Student: The target is the Imm45 family immunity protein from Aliarcobacter butzleri: MIDAKNWIEIKDYDKNEIYRGSYFLFNTKYPFEDRVIMMLCQNKIDEEYPFFLITITGNKAGIFPYCVLPKDCLNKDSISVNTNWLINNWNKWVNEETALTSLYIKSNLDISEIDIILTE

The starting nanobody, numbered sequentially, is: QVQLVESGGGLVQAGGSLRLSCAASRRLINAYSIAWFRQAPGKEREFVAKIGNVFTPPTYGDSVKGRFTISRDKGKNTVYLQMDSLKPEDTAVYYCAAILLDDESTSPSAAEYWGQGTQVTVSS

Here is the predicted structure of the unmutated complex.
């Protein structure tokens, strides 16, 4: 199914902290493609909503923040999203139809994971 | 199935207030602007107000600016239209509609989904 280095089903993610720059892969519907990747971004403008997701794949990539996450998502000791909170609240804040068995997380993308071929 | 459900219509005296609600799925709220249109008997549907996501300011029709306020509850899948200083000319069926977030149009033809409508009647 998904054979991406470091993509982990959200229920198997063993850390309490999800930091900005993490990616989520999940199924969706029109007006999005059948599957999307979104990136977790820090929102320093609004303390009530310290994080947002932005689509990075498909024809909606980069156009608008998709949704925000409330400050309830925060861990006490870091600027990060609490994993348990996100699992329990994904369907409320992000996508009501996501099966958690089909929600994947990837930590930060490393440049070493990108196969760059420069021609001409 | 996509659903938009209006509520809160009714009869009110001129100068009074009403609050309309539009319940929508989370997928609609995150992917679409939610707009209100109204249609008085014998007239075309008229744009009232539109609200996008958290980062996009609301848009209002000229005839309602300063009197109507559109808002959304980020924790619920609901958009509200607060209607103050109501006039008999505001009498209409009010429809909530969904327009793609990247579509800036306020024309009824831009709406992909429509609610059933709720009647607002303003008496003199």

Tutor: None of these binders has been made or tested, so all structures and outcomes are predictions.

Student: The first design swaps binder I34->L in CDR1 and T56->S in CDR2. I34 has no steady contact, and T56 grazes target F64. Is it at least as good as the start?

Tutor: Yes, it is predicted to match it. Neither new residue holds a contact, which may explain the tie. The start remains our reference.

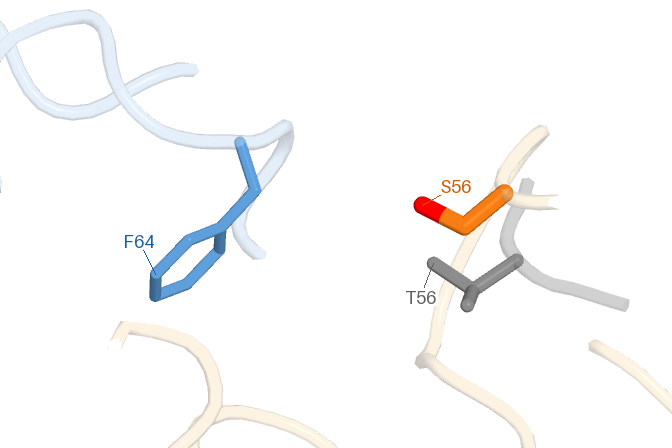
T56->S beside target F64, with the old side chain gray, the new orange and the target blue. These views use one predicted model apiece and draw its polar contacts as dashes; a bond that most other predictions lack is treated as absent in the text.

Student: Weaker or stronger with R26->I and F55->Y? In CDR1, R26 touches target K92, W93 and E96; in CDR2, F55 lies against target F52, P65 and V68.

Tutor: Stronger, by prediction, so this becomes the reference. The pose shifts, and I26 only brushes target E96. Y55 keeps target P65 and V68 and hydrogen-bonds to N43 and D46. Its hydroxyl plausibly suits this partly polar patch, though neither swap is isolated.

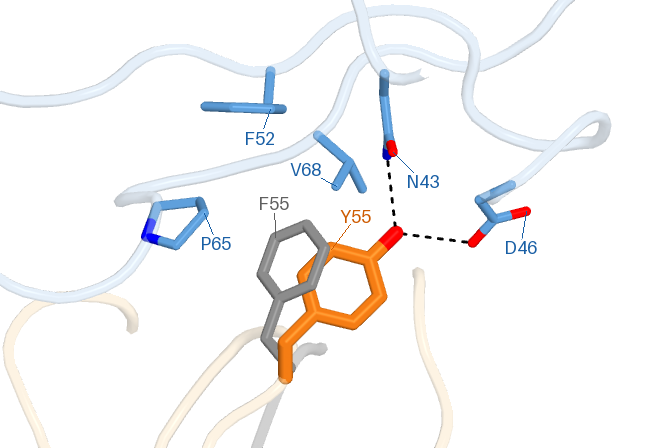
F55->Y among target N43, D46, F52, P65 and V68.

Student: Do Y55->F and L100->Q hold the target more firmly? Y55 makes those bonds, and CDR3's L100 rests on target P31.

Tutor: No, less firmly in the model. Q100 gains hydrogen bonds to target Y30 and K60, but these may not repay the two lost with the hydroxyl.

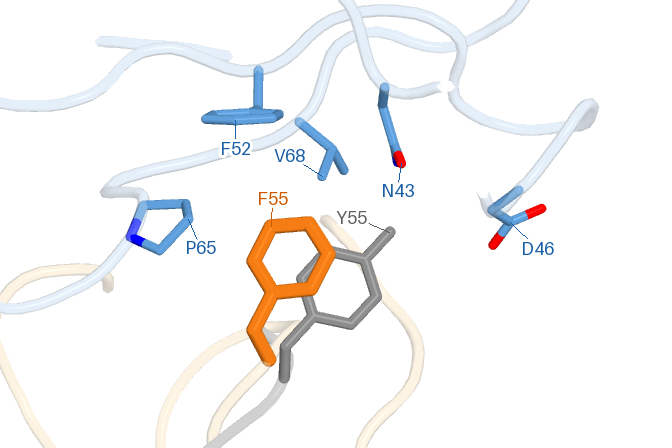
Y55->F near target N43, D46 and F52.

Student: Could R27->S, L28->P and D103->N weaken binding? In CDR1, R27 salt-bridges target E97 and L28 contacts target P31 and E96; CDR3's D103 has no steady partner.

Tutor: Unlikely; predicted binding is similar, and the reference stays. S27 hydrogen-bonds to target E96, and P28 meets target K29, P31 and F32, perhaps offsetting the lost salt bridge.

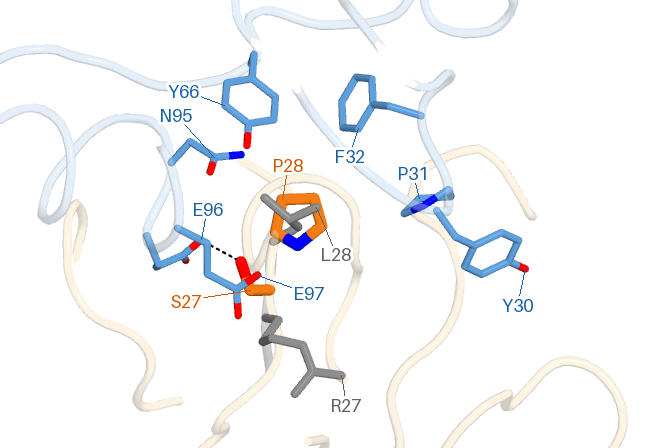
L28->P and R27->S near target P31, F32, E96 and E97.

Student: Does a design with A31->G in CDR1 and L100->I at least equal the reference? Both old residues touch target P31, and A31 also meets target F32.

Tutor: No, it is predicted to fall far short. I100 reaches target Y30 and P31, but G31 scarcely touches its partners. Losing alanine's methyl may leave a gap and loosen the loop.

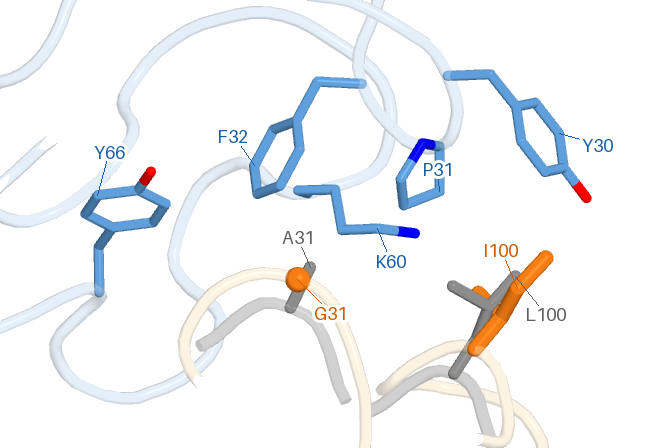
L100->I and A31->G beside target Y30, P31 and F32.

Student: Stronger or weaker with Y55->R and P57->L? Y55 bonds to target N43 and D46, while CDR2's P57 leans on target F64.

Tutor: Weaker, as modelled. R55 merely grazes target I45 and L57 has no lasting contact, so CDR2 seems to lose two footholds.

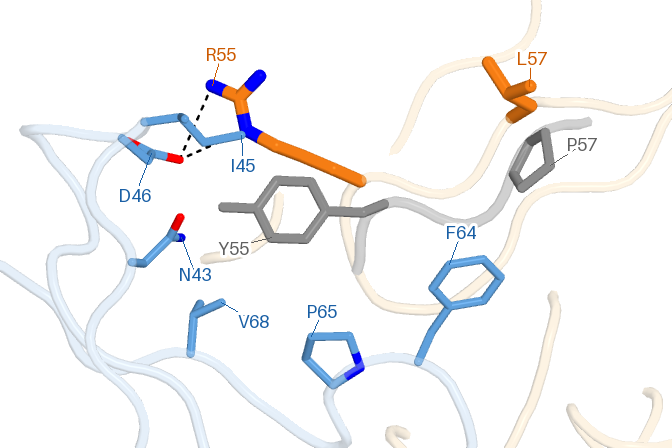
Y55->R and P57->L near target N43, I45, D46 and F64.

Student: I'm curious whether V54->W and Y55->P give a firmer hold. CDR2's V54 touches target C67 and V68, beside Y55's patch.

Tutor: No, a looser one is expected. W54 reaches target N43, F52 and P65, but P55 disengages. The added bulk apparently cannot replace tyrosine's bonds.

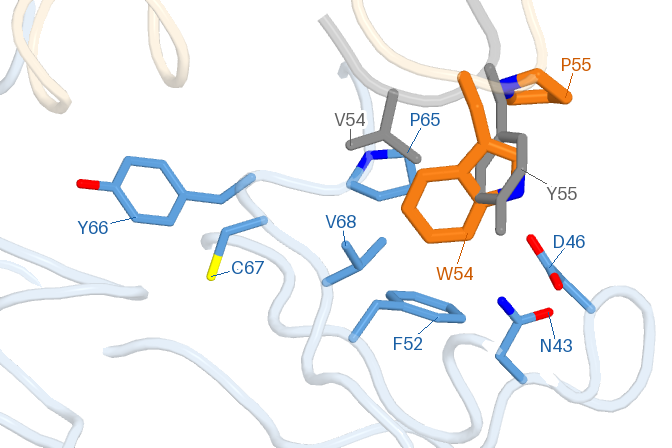
V54->W and Y55->P among target N43, F52, P65 and V68.

Student: Could Y55->W and D102->L weaken the interaction? Y55 has its hydrogen bonds, and CDR3's D102 salt-bridges target K60.

Tutor: Yes, the predicted loss is large. No reliable pose emerges, so contacts cannot explain it, although both a hydroxyl and a complementary charge are gone.

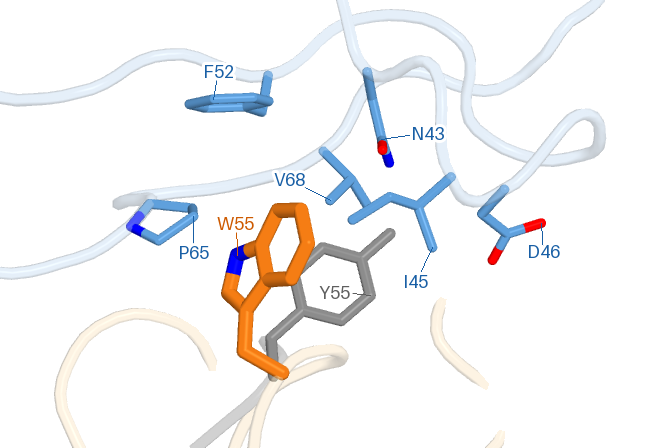
Y55->W with target N43, D46, F52 and P65.

Student: I need to match the reference. Do N30->K and L100->A clear that bar? CDR1's N30 sits against target Y66, and L100 against target P31.

Tutor: No, they fall far below it in the prediction. K30 touches target Y66 and C67 and bonds to W93's backbone, while A100 loses contact. Alanine is probably too short, but lysine may share the blame.

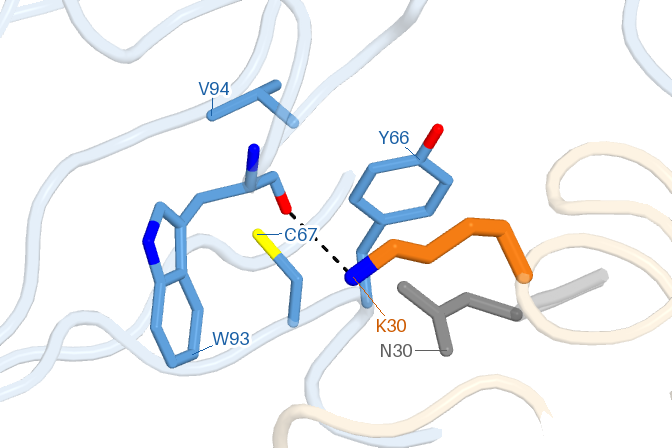
N30->K near target Y66, C67 and W93.

Student: Weaker or stronger with Y32->D and V54->T? CDR1's Y32 covers target P31; V54 meets target C67 and V68.

Tutor: Much weaker, by prediction, with no dependable pose to interpret. Putting polar groups against largely nonpolar partners is a possible cause.

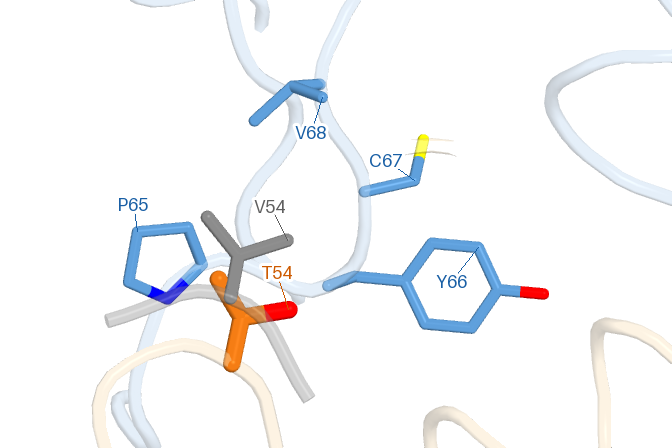
V54->T with target C67 and V68.

Student: Is the target held more firmly with R27->S and T56->I? R27 pairs with target E97, and T56 rests on target F64.

Tutor: Yes, more firmly in the model, making this the reference. In a shifted pose, S27 touches target N95 and bonds to E96 through backbone and side chain. Binder S25 also bonds to target E96, while I56 offers target F64 a greasier partner. Either swap could be responsible.

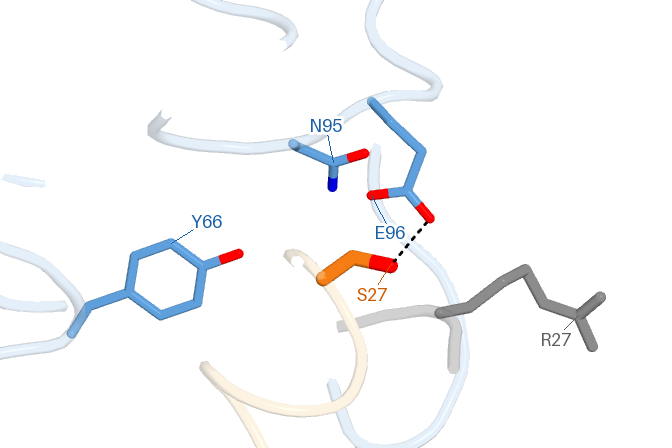
R27->S near target N95 and E96, with the old binder laid onto the new pose.

Student: Might N30->F and I56->G weaken it? N30 now bonds to the backbones of target W93 and V94 while touching Y66; I56 contacts target F64.

Tutor: Yes, weakening is predicted. F30 lies against target Y66 and C67 without those bonds, and G56 loses contact. Both losses probably matter.

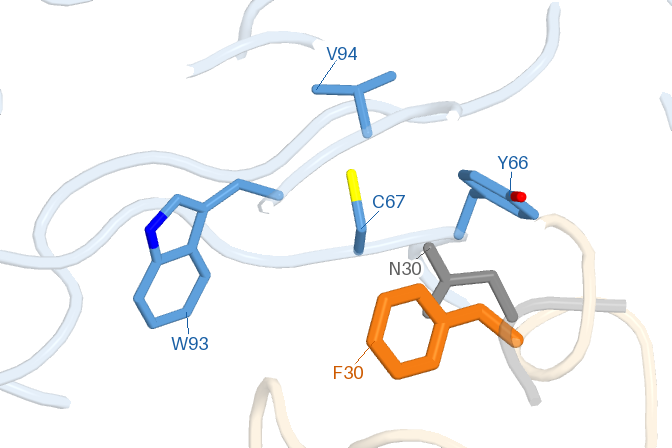
N30->F among target Y66, C67, W93 and V94.

Student: Do I26->R, S27->R and Y55->F measure up? I26 touches target W93, N95 and E96; S27 bonds to target E96, and Y55 to target N43 and D46.

Tutor: No, the design is computed to fall short. The arginines bond to the backbones of target K92 and Y30, and R27 regains target E97, but F55 retains only target P65. Losing the serine and tyrosine bonds may outweigh the gains.

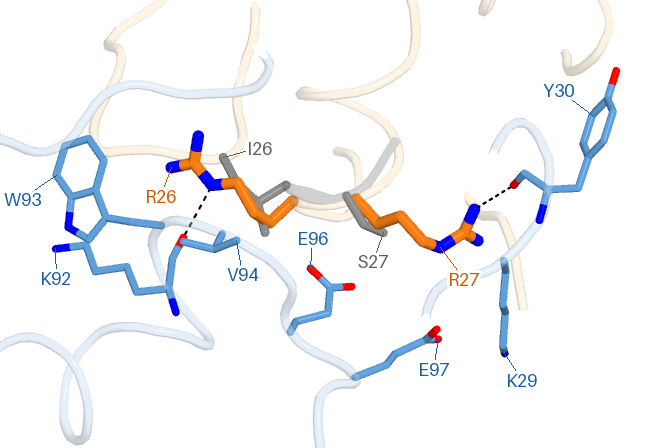
I26->R and S27->R near target Y30, K92, E96 and E97.

Student: Stronger or weaker with N30->L and I56->Y? N30 bonds to target W93 and V94, and I56 leans on target F64.

Tutor: Far weaker, as predicted. Y56 still meets target F64, and L30 target Y66. Leucine resembles asparagine in size but lacks its amide, suggesting that shape alone is insufficient, though Y56 may also hurt.

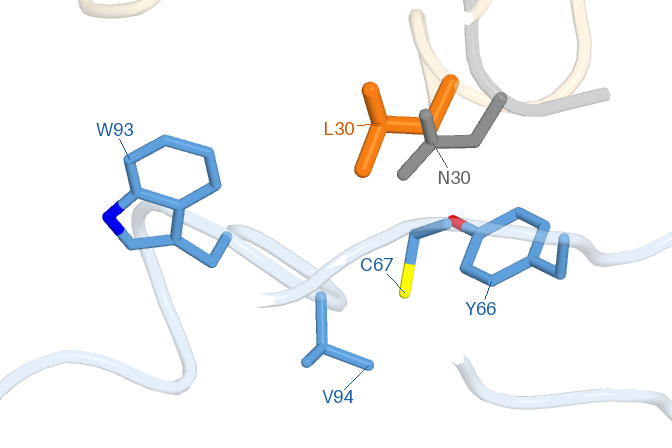
N30->L beside target Y66, W93 and V94.

Student: Would N53->Y, Y55->E and L101->Y tighten the hold? CDR2's N53 bonds to target P65's backbone, Y55 to target N43 and D46, and CDR3's L101 touches target F64.

Tutor: No, the modelled hold is much looser. Y53 trades its bond for contact with target C67, and Y101 keeps target F64. E55 sits near target D46, where like charges probably repel.

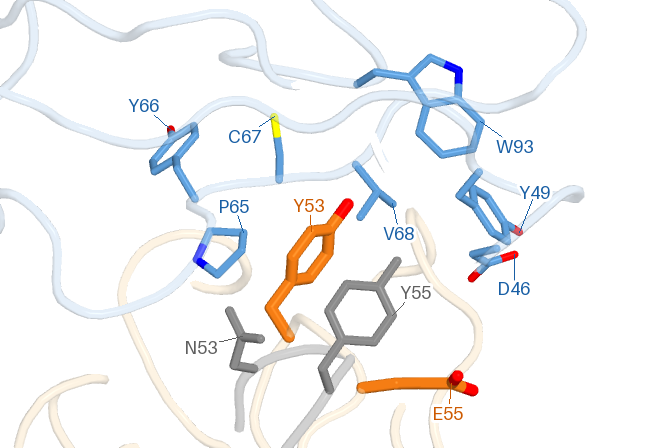
Y55->E and N53->Y near target D46, P65 and C67.

Student: Could N30->G, V54->I and D102->R weaken binding? N30 bonds to the target's backbone, V54 skims target V68, and D102 contacts target K60 and I63.

Tutor: Yes, severe weakening is expected. Without a trustworthy pose the cause is uncertain, though arginine could repel target K60.

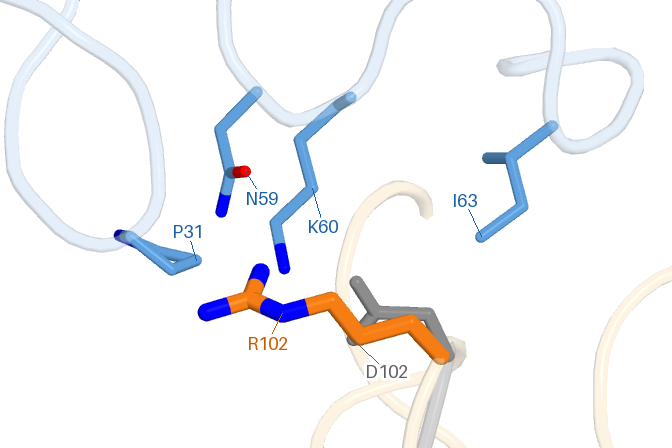
D102->R near target K60 and I63, with the variant laid onto the earlier design's pose.

Student: Do L28->P, V54->P and E104->Y at least match the reference? L28 and CDR3's E104 lack steady contacts, and V54 just brushes target V68.

Tutor: Yes, they are predicted to surpass it, and all three carry forward. P28 nestles against target K29, P31 and F32, P54 against target Y49 and V68, and Y104 against target F64. Added packing and stiffer loops may help, but no swap earns sole credit; P28 also appears in an earlier tie.

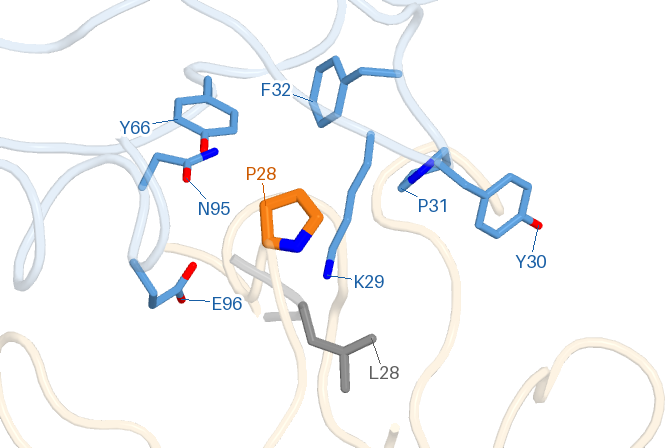
L28->P beside target K29, P31 and F32.

Student: Weaker or stronger with Y32->F, Y55->R and Y113->H? Y32 touches target P31, Y55 now bonds to target N43 and Y49's backbone, and CDR3's Y113 has no steady partner.

Tutor: Much weaker in the prediction. F32 keeps its contact and H113 makes none. R55 lies against target F52, P65 and V68 without tyrosine's hydrogen bonds, the likeliest cause.

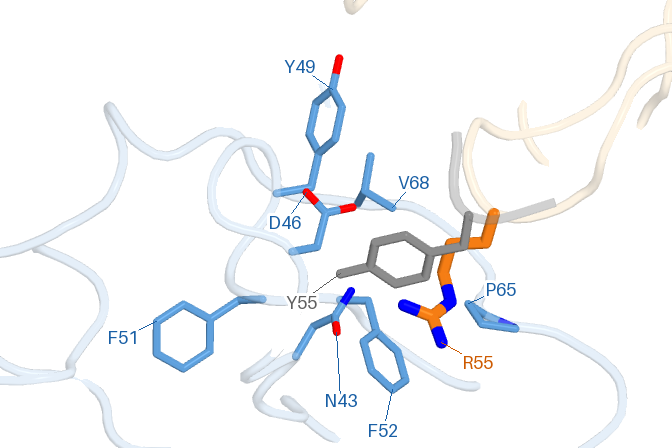
Y55->R among target N43, Y49, F52, P65 and V68.

Student: Which design is best overall?

Tutor: The one carrying R26->I, R27->S, L28->P, V54->P, F55->Y, T56->I and E104->Y. It has a confidently modelled interface and is predicted to bind far better than the start: QVQLVESGGGLVQAGGSLRLSCAASISPINAYSIAWFRQAPGKEREFVAKIGNPYIPPTYGDSVKGRFTISRDKGKNTVYLQMDSLKPEDTAVYYCAAILLDDYSTSPSAAEYWGQGTQVTVSS

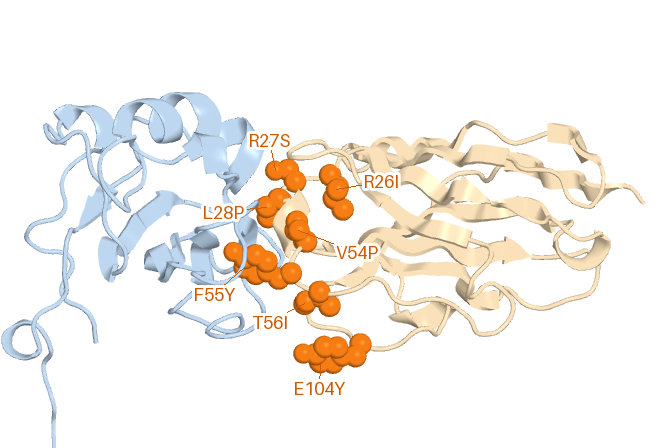
The final complex, target pale blue and binder pale orange, with side chains changed from the start as orange spheres.

Student: What does this target want from a binder?

Tutor: The predictions favor tyrosine at binder 55, with its ring against target F52, P65 and V68 and a hydrogen bond to N43. They also favor asparagine at 30, bonding to the backbones of target W93 and V94. Every design replacing either fares worse, though always alongside other swaps.

Around these, they favor serine at 27 for target E96, packing from binder P28, A31, Y32 and L100 around target P31, and proline at 54 against target Y49 and V68. Binder I56 and Y104 give target F64 hydrophobic surface, and an acid at 102 complements target K60.

They argue against charge at binder 55, losing the amide at 30 or the acid at 102, and shrinking the side chains around target P31.